Scientist: The target is a cupin domain protein from Microbacteriaceae, annotated as (S)-ureidoglycine aminohydrolase: MIDSTLRTAALALQLTFDPVATEQVVDGTPQTGYAELEPLGAGEVGVWEMTAGAMSDTEVDELFIVIAGSAEVEFVDTGEKVAYGVGDIGRLHAGQRTIWRVADRIRKVYITPPAR

The starting design is a 71-residue minibinder: SEEDIKEMEELFDVFFAVATENFREIMGAKAEEKGGTFTDAEFNAFKALLQKEMDEMLEEWLEAVAADEAQ

This is the structural model for those sequences.
Amino acid sequence: MIDSTLRTAALALQLTFDPVATEQVVDGTPQTGYAELEPLGAGEVGVWEMTAGAMSDTEVDELFIVIAGSAEVEFVDTGEKVAYGVGDIGRLHAGQRTIWRVADRIRKVYITPPAR
Amino acid sequence: SEEDIKEMEELFDVFFAVATENFREIMGAKAEEKGGTFTDAEFNAFKALLQKEMDEMLEEWLEAVAADEAQ
Repeated sequence: MIDSTLRTAALALQLTFDPVATEQVVDGTPQTGYAELEPLGAGEVGVWEMTAGAMSDTEVDELFIVIAGSAEVEFVDTGEKVAYGVGDIGRLHAGQRTIWRVADRIRKVYITPPAR
Repeated sequence: SEEDIKEMEELFDVFFAVATENFREIMGAKAEEKGGTFTDAEFNAFKALLQKEMDEMLEEWLEAVAADEAQ
């Protein structure tokens, strides 16, 4: 059993990576992984990582901080592009269409609210 | 439901603890690489920004729950 100290060390957490779904791949061969840190109710606090490449997504309400690497996120509907790096706080709103472009990697700690 | 609200508040408490603990560790290490220190003032500024974002997200979530119940 991994103790709570190891779970709060989100940078070292081992993740299982899967290829991004073919229809979401924009460039390269990106993979994503996540791990739930605190499974309380329908909401989630967790760790997520994406490897090099680009993928499209439709977001849910989420707040995150970046703990490793960087990414550029394009918000397709507005054309806005935001760069995220270590220590940055990001906010995603349900329904936003995005393209995540990652040169090396990005890892974030995130919270998503319980489903309504 | 009141249970859903309590669960959401608990999730925010967990997120805040995890985010701030990891942020302090990571930014402390980066400062040391450059021969400096990650100050209490910098940490407090991050905590204030994170708290603000969490408060806004919770408010938006509560408004959405109220709107769904009104339909």

How does it sit?

Colleague: All structures and binding outcomes here are computed, not measured. The binder lays two helices across the target's strands. On helix 1, Phe15 meets a hydrophobic patch including target Val45, Leu63 and Ile111. Helix 2 runs past target Ile89 and Arg91 to the tail, Pro113 to Arg116. Each binder mutant is built on and compared with the incumbent, the best design so far.

Scientist: What's the binding verdict on Lys52Glu?

Colleague: Indifferent: no real change is predicted. Neither side chain at this helix 2 position steadily touches the target, which probably explains why reversing the charge is tolerated.

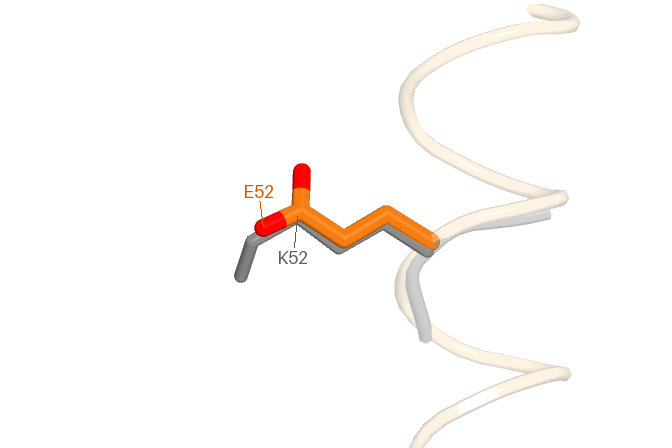
Lys52Glu, old side chain gray and new orange; target residues, otherwise blue, are too distant to draw. Here and below, any dashes link polar atoms that lie close in one sampled model; the text goes by what most predictions agree on, which may be fewer bonds.

Scientist: How would you classify Met57His?

Colleague: Strongly affinity-reducing, in the prediction. Methionine on helix 2 lies against target Asp61, Glu62, Arg91 and Pro113. Histidine hydrogen-bonds to Arg91 but leaves Pro113, and binder Trp61 loses its hydrogen bond to the target backbone. A rigid polar ring seems a poor substitute for a flexible chain.

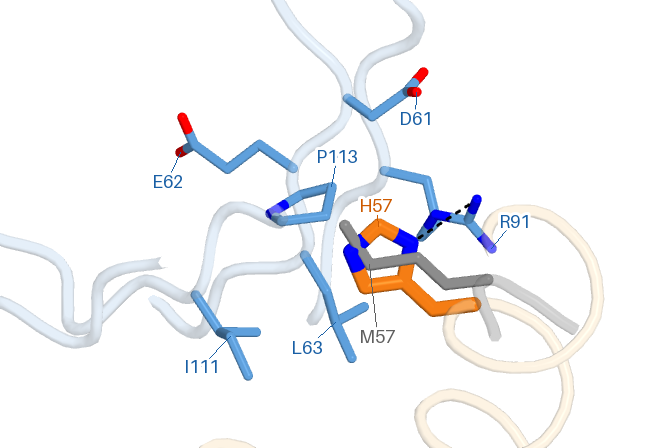
Met57His beside target Asp61, Glu62, Arg91 and Pro113.

Scientist: With Phe15Ser+Met54Val, is binding tightened or loosened?

Colleague: Greatly loosened, as modelled. Phenylalanine spans target Val45, Leu63, Phe64 and Val109 to Ile111, whereas serine reaches only Val45 and Ile111. On helix 2, valine nearly loses methionine's contact with target Leu63. Both mutations may leave the hydrophobic core underfilled.

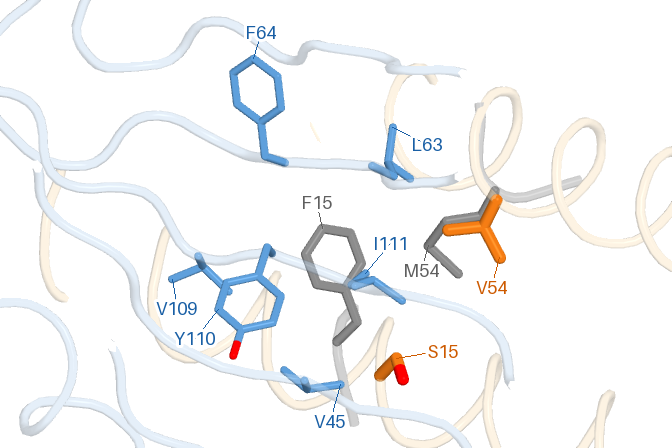
Phe15Ser+Met54Val with target Val45, Leu63, Phe64 and Ile111.

Scientist: Does Phe15Met+Val65Tyr compromise binding relative to the incumbent?

Colleague: Yes, predicted binding is weaker. Methionine keeps much of the ring's patch but misses target Leu63 and Phe64. Tyrosine only grazes target Arg116, where valine rests. Either loss could be responsible.

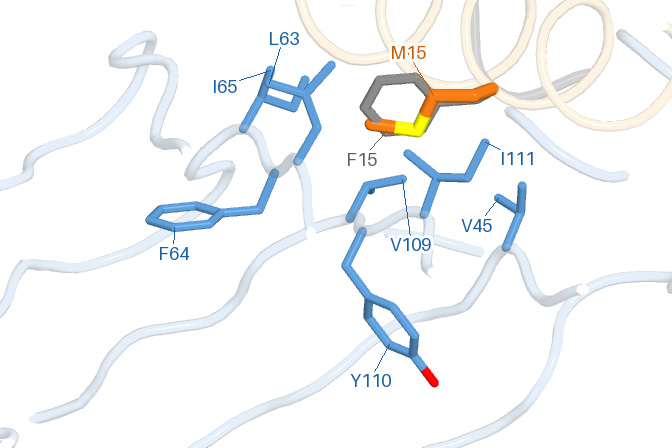
Phe15Met with target Val45, Leu63, Phe64 and Ile111.

Scientist: Could Asp68Glu give a tighter hold?

Colleague: No, the expected hold stays similar. The longer acid loses the salt bridge to target Arg116, suggesting that this pairing at the end of helix 2 contributes little.

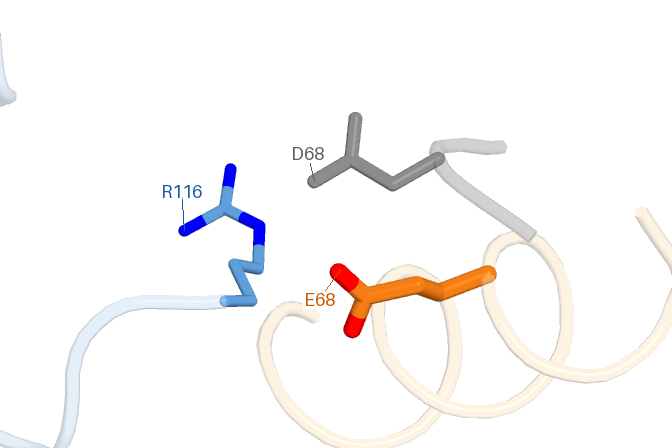
Asp68Glu beside target Arg116.

Scientist: Characterise the effect of Leu11Ile+Asn22Ser.

Colleague: Neutral: computed binding is about the same. Isoleucine keeps target Leu40 and Gly43 but trades Glu44, Val45 and Pro114 for Ile111. Serine loses asparagine's hydrogen bonds to the backbone of target Thr8 and Ala10. New contacts, including binder Ile26 with target Val86, may compensate.

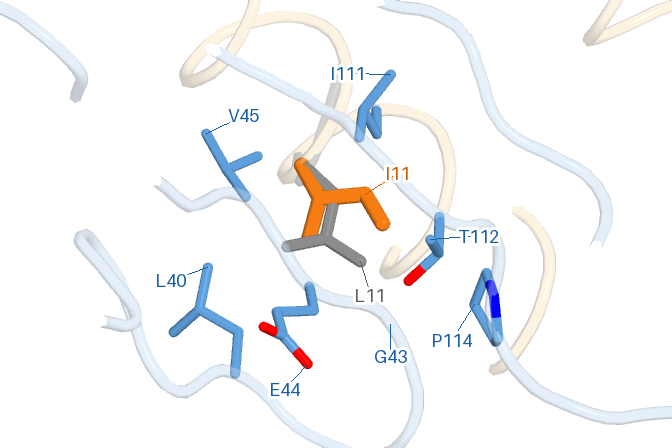
Leu11Ile with target Leu40, Gly43, Val45 and Ile111.

Scientist: What's the verdict on Leu11Trp+Phe23Ile?

Colleague: No real change in predicted binding. Tryptophan covers most of leucine's site, exchanging target Pro114 for Glu38. Isoleucine meets target Ile65 instead of Gly87. Both helix 1 positions seem to accept other hydrophobic shapes, and the starting design remains the incumbent.

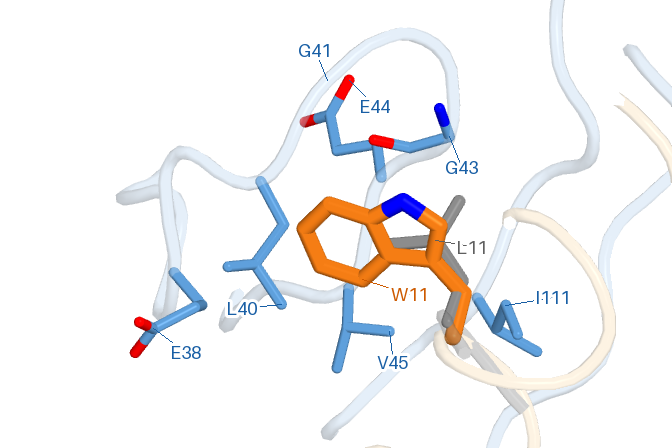
Leu11Trp with target Glu38, Leu40 and Val45.

Scientist: How does Asp4Leu+Trp61Tyr classify?

Colleague: Affinity-enhancing by prediction, so it becomes the incumbent. Tyrosine preserves tryptophan's contacts with target Pro113, Pro114 and Arg116, including the hydrogen bond to Pro114's backbone. Leucine brushes target Pro114 and Ala115, where aspartate has no lasting contact, and binder Glu10 gains target Leu40. A nonpolar neighbour may suit the tail, though this pair alone cannot assign credit.

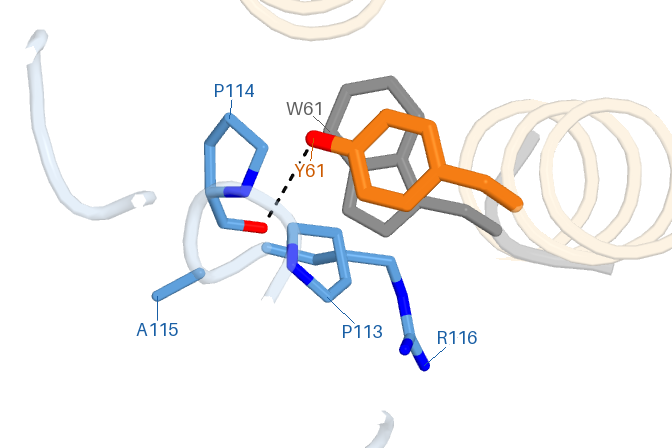
Trp61Tyr with target Pro113, Pro114 and Arg116.

Scientist: Does Ile26Val+Tyr61Trp tighten or loosen binding?

Colleague: Seemingly neither, as modelled, so the incumbent stays. Valine keeps target Leu11 and Ile67 and adds Val86. Tryptophan retains the backbone hydrogen bond but loses target Arg116, while binder Leu4 settles against target Pro114. Either aromatic appears workable at position 61.

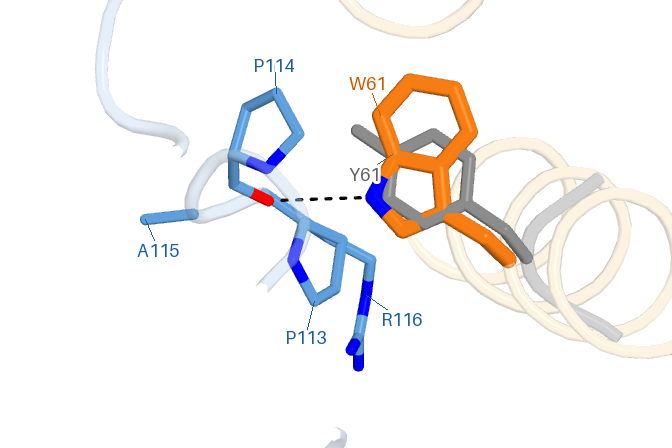
Tyr61Trp with target Pro113, Pro114 and Arg116.

Scientist: Does Phe38Leu compromise binding?

Colleague: No, it's a predicted improvement, and is carried forward. Neither residue in this binder loop steadily touches the target. Elsewhere, binder Asn22 gains target Ile67 and binder Ile26 gains target Val86, while binder Glu10 leaves target Leu40. The effect may be indirect, through how the helices sit.

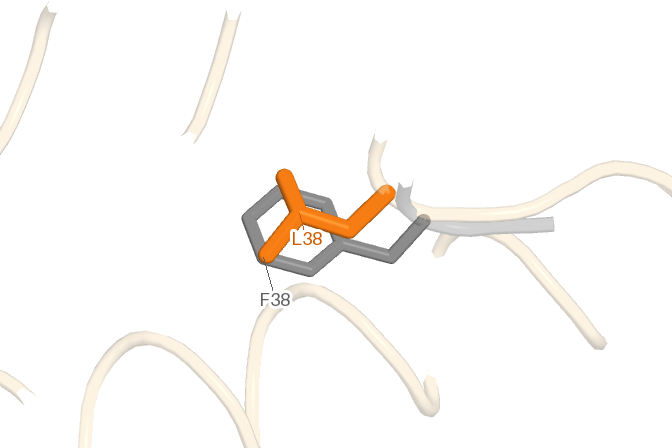
Phe38Leu, with no target residue near enough to draw.

Scientist: Could Ile26Phe+Glu60Ser give a tighter hold?

Colleague: No, a looser one is expected. Phenylalanine keeps target Ile67 and Val86 and adds target Leu11, but serine gives up the salt bridge to target Arg91. The cost could come from that lost pairing or from the ring's bulk.

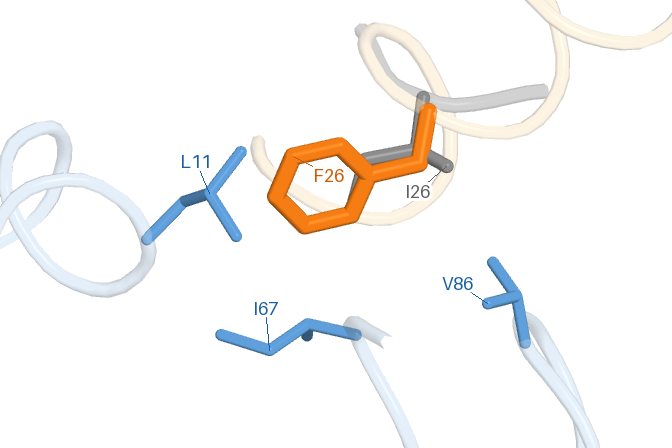
Ile26Phe with target Leu11, Ile67 and Val86.

Scientist: Characterise the effect of Ile26Val+Leu62Lys.

Colleague: Favourable: computed binding improves, making this the incumbent. The smaller valine adds target Leu11 to Ile67 and Val86. Binder position 62 makes no lasting contact either way, and lysine may suit it if it faces solvent. Valine also appears in an earlier neutral pair, so it cannot take sole credit.

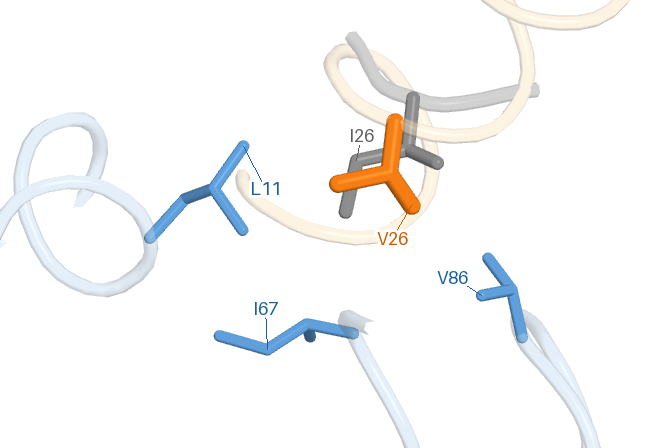
Ile26Val with target Leu11, Ile67 and Val86.

Scientist: What's the verdict on Val14Ile+Glu60Gln?

Colleague: Indifferent, by prediction. Isoleucine keeps target Glu38 and Val45 but loses Ile2. Glutamine replaces the salt bridge to target Arg91 with a hydrogen bond, so an uncharged polar partner may suffice.

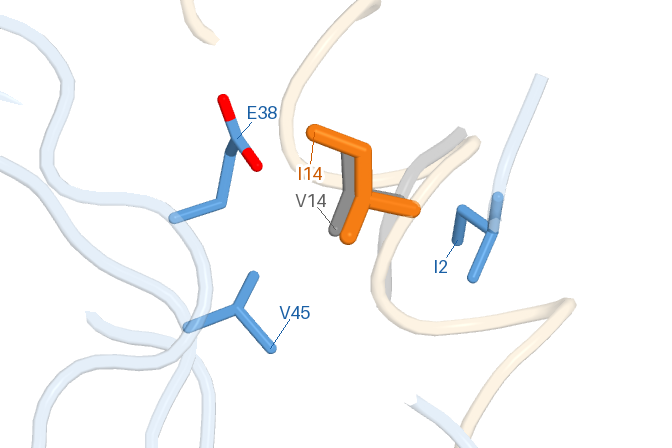
Val14Ile with target Ile2, Glu38 and Val45.

Scientist: How would you classify Ala17Thr?

Colleague: Neutral for modelled affinity. This helix 1 position switches from target Arg7 to Ile2, apparently an even trade.

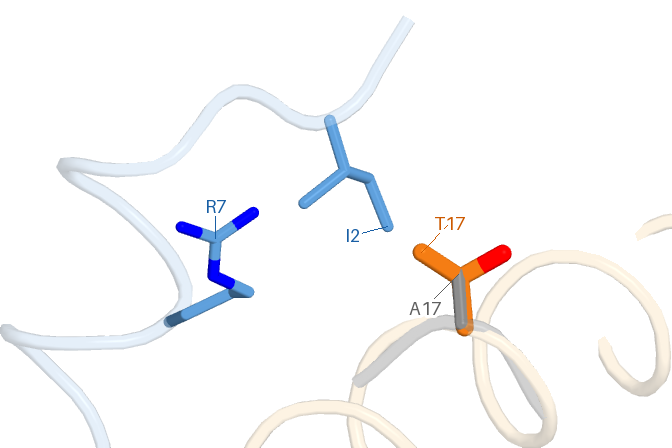
Ala17Thr with target Ile2 and Arg7.

Scientist: With Val14Lys+Leu49Lys, is binding tightened or loosened?

Colleague: Neither, the prediction suggests. Binder Lys14 gives up valine's packing and only skims target Glu38 and Leu40. Binder Lys49 still lies against target Ile89, perhaps using its hydrocarbon stem in leucine's place.

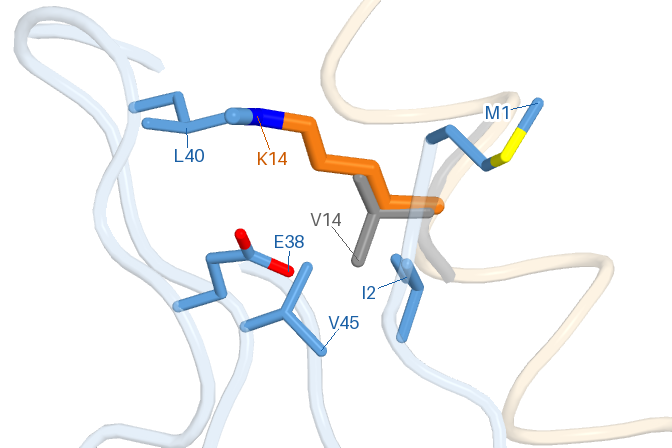
Val14Lys with target Ile2, Glu38, Leu40 and Val45.

Scientist: Does Met57Tyr compromise binding?

Colleague: Yes, predicted binding suffers. Tyrosine keeps methionine's partners, adds target Leu63 and hydrogen-bonds to the backbone of target Asp61 and Glu62. Those contacts don't explain the decline, but as with histidine, a polar ring may be costly to bury here.

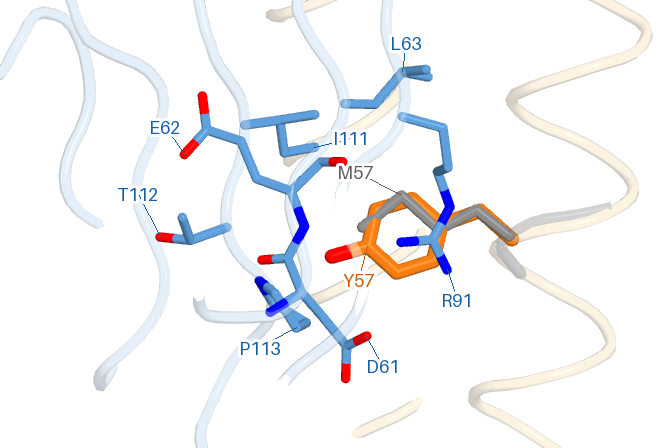
Met57Tyr with target Asp61, Glu62, Leu63 and Arg91.

Scientist: Could Asn22Trp give a tighter hold?

Colleague: No, the computed hold is looser. In the incumbent, asparagine touches target Ile67 and hydrogen-bonds to the backbone of target Arg7. Tryptophan loses that bond and spreads onto target Ile65, Val86 and Gly87, while binder Phe23 loses target Ile65 and Gly87. Since serine is tolerated in an earlier pair, crowding seems a likelier cause than the missing bond.

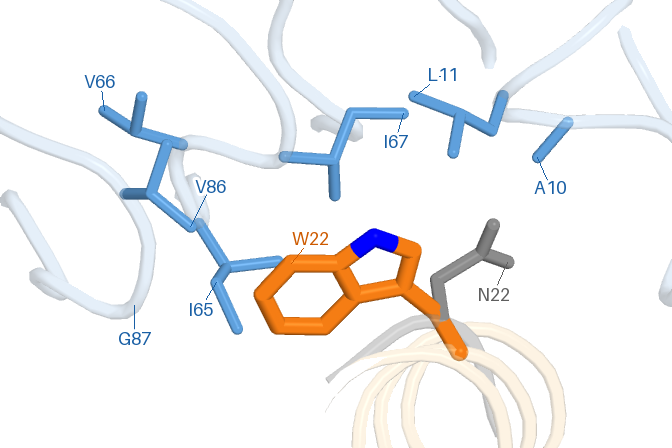
Asn22Trp with target Ile65, Ile67, Val86 and Gly87.

Scientist: Which design is best overall?

Colleague: The one carrying Asp4Leu+Ile26Val+Phe38Leu+Trp61Tyr+Leu62Lys, predicted to bind far better than the start, with a confidently modelled interface: SEELIKEMEELFDVFFAVATENFREVMGAKAEEKGGTLTDAEFNAFKALLQKEMDEMLEEYKEAVAADEAQ

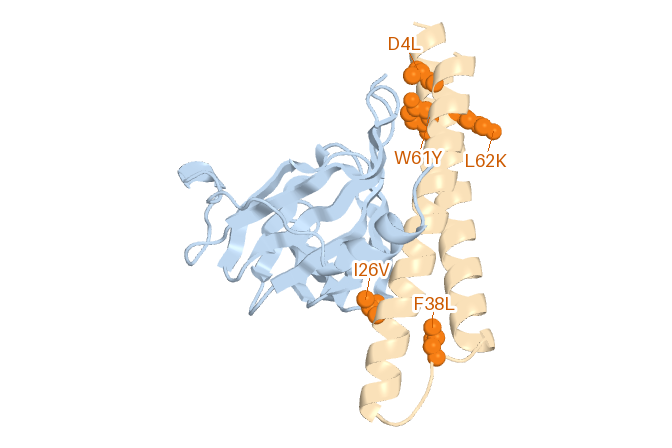
The final complex, target pale blue and binder pale orange, with side chains that differ from the start as orange spheres.

Scientist: What does this target want from a binder?

Colleague: The predictions favour a large hydrophobic ring at binder position 15, over target Val45, Leu63 and Ile111, though that evidence comes from paired mutations. They favour flexible methionine at 57, tyrosine or tryptophan at 61 against the target's tail prolines, and a polar partner for target Arg91 at 60. Compact side chains appear to suit 22 and 26. Leucine is favoured at 38 in the binder loop, while binder Leu4 and Lys62 have support only within pairs. Binder positions 11, 14, 17, 49, 52 and 68 look tolerant. Avoid shrinking 15, putting polar rings at 57 or crowding 22, even when the replacement offers extra contacts.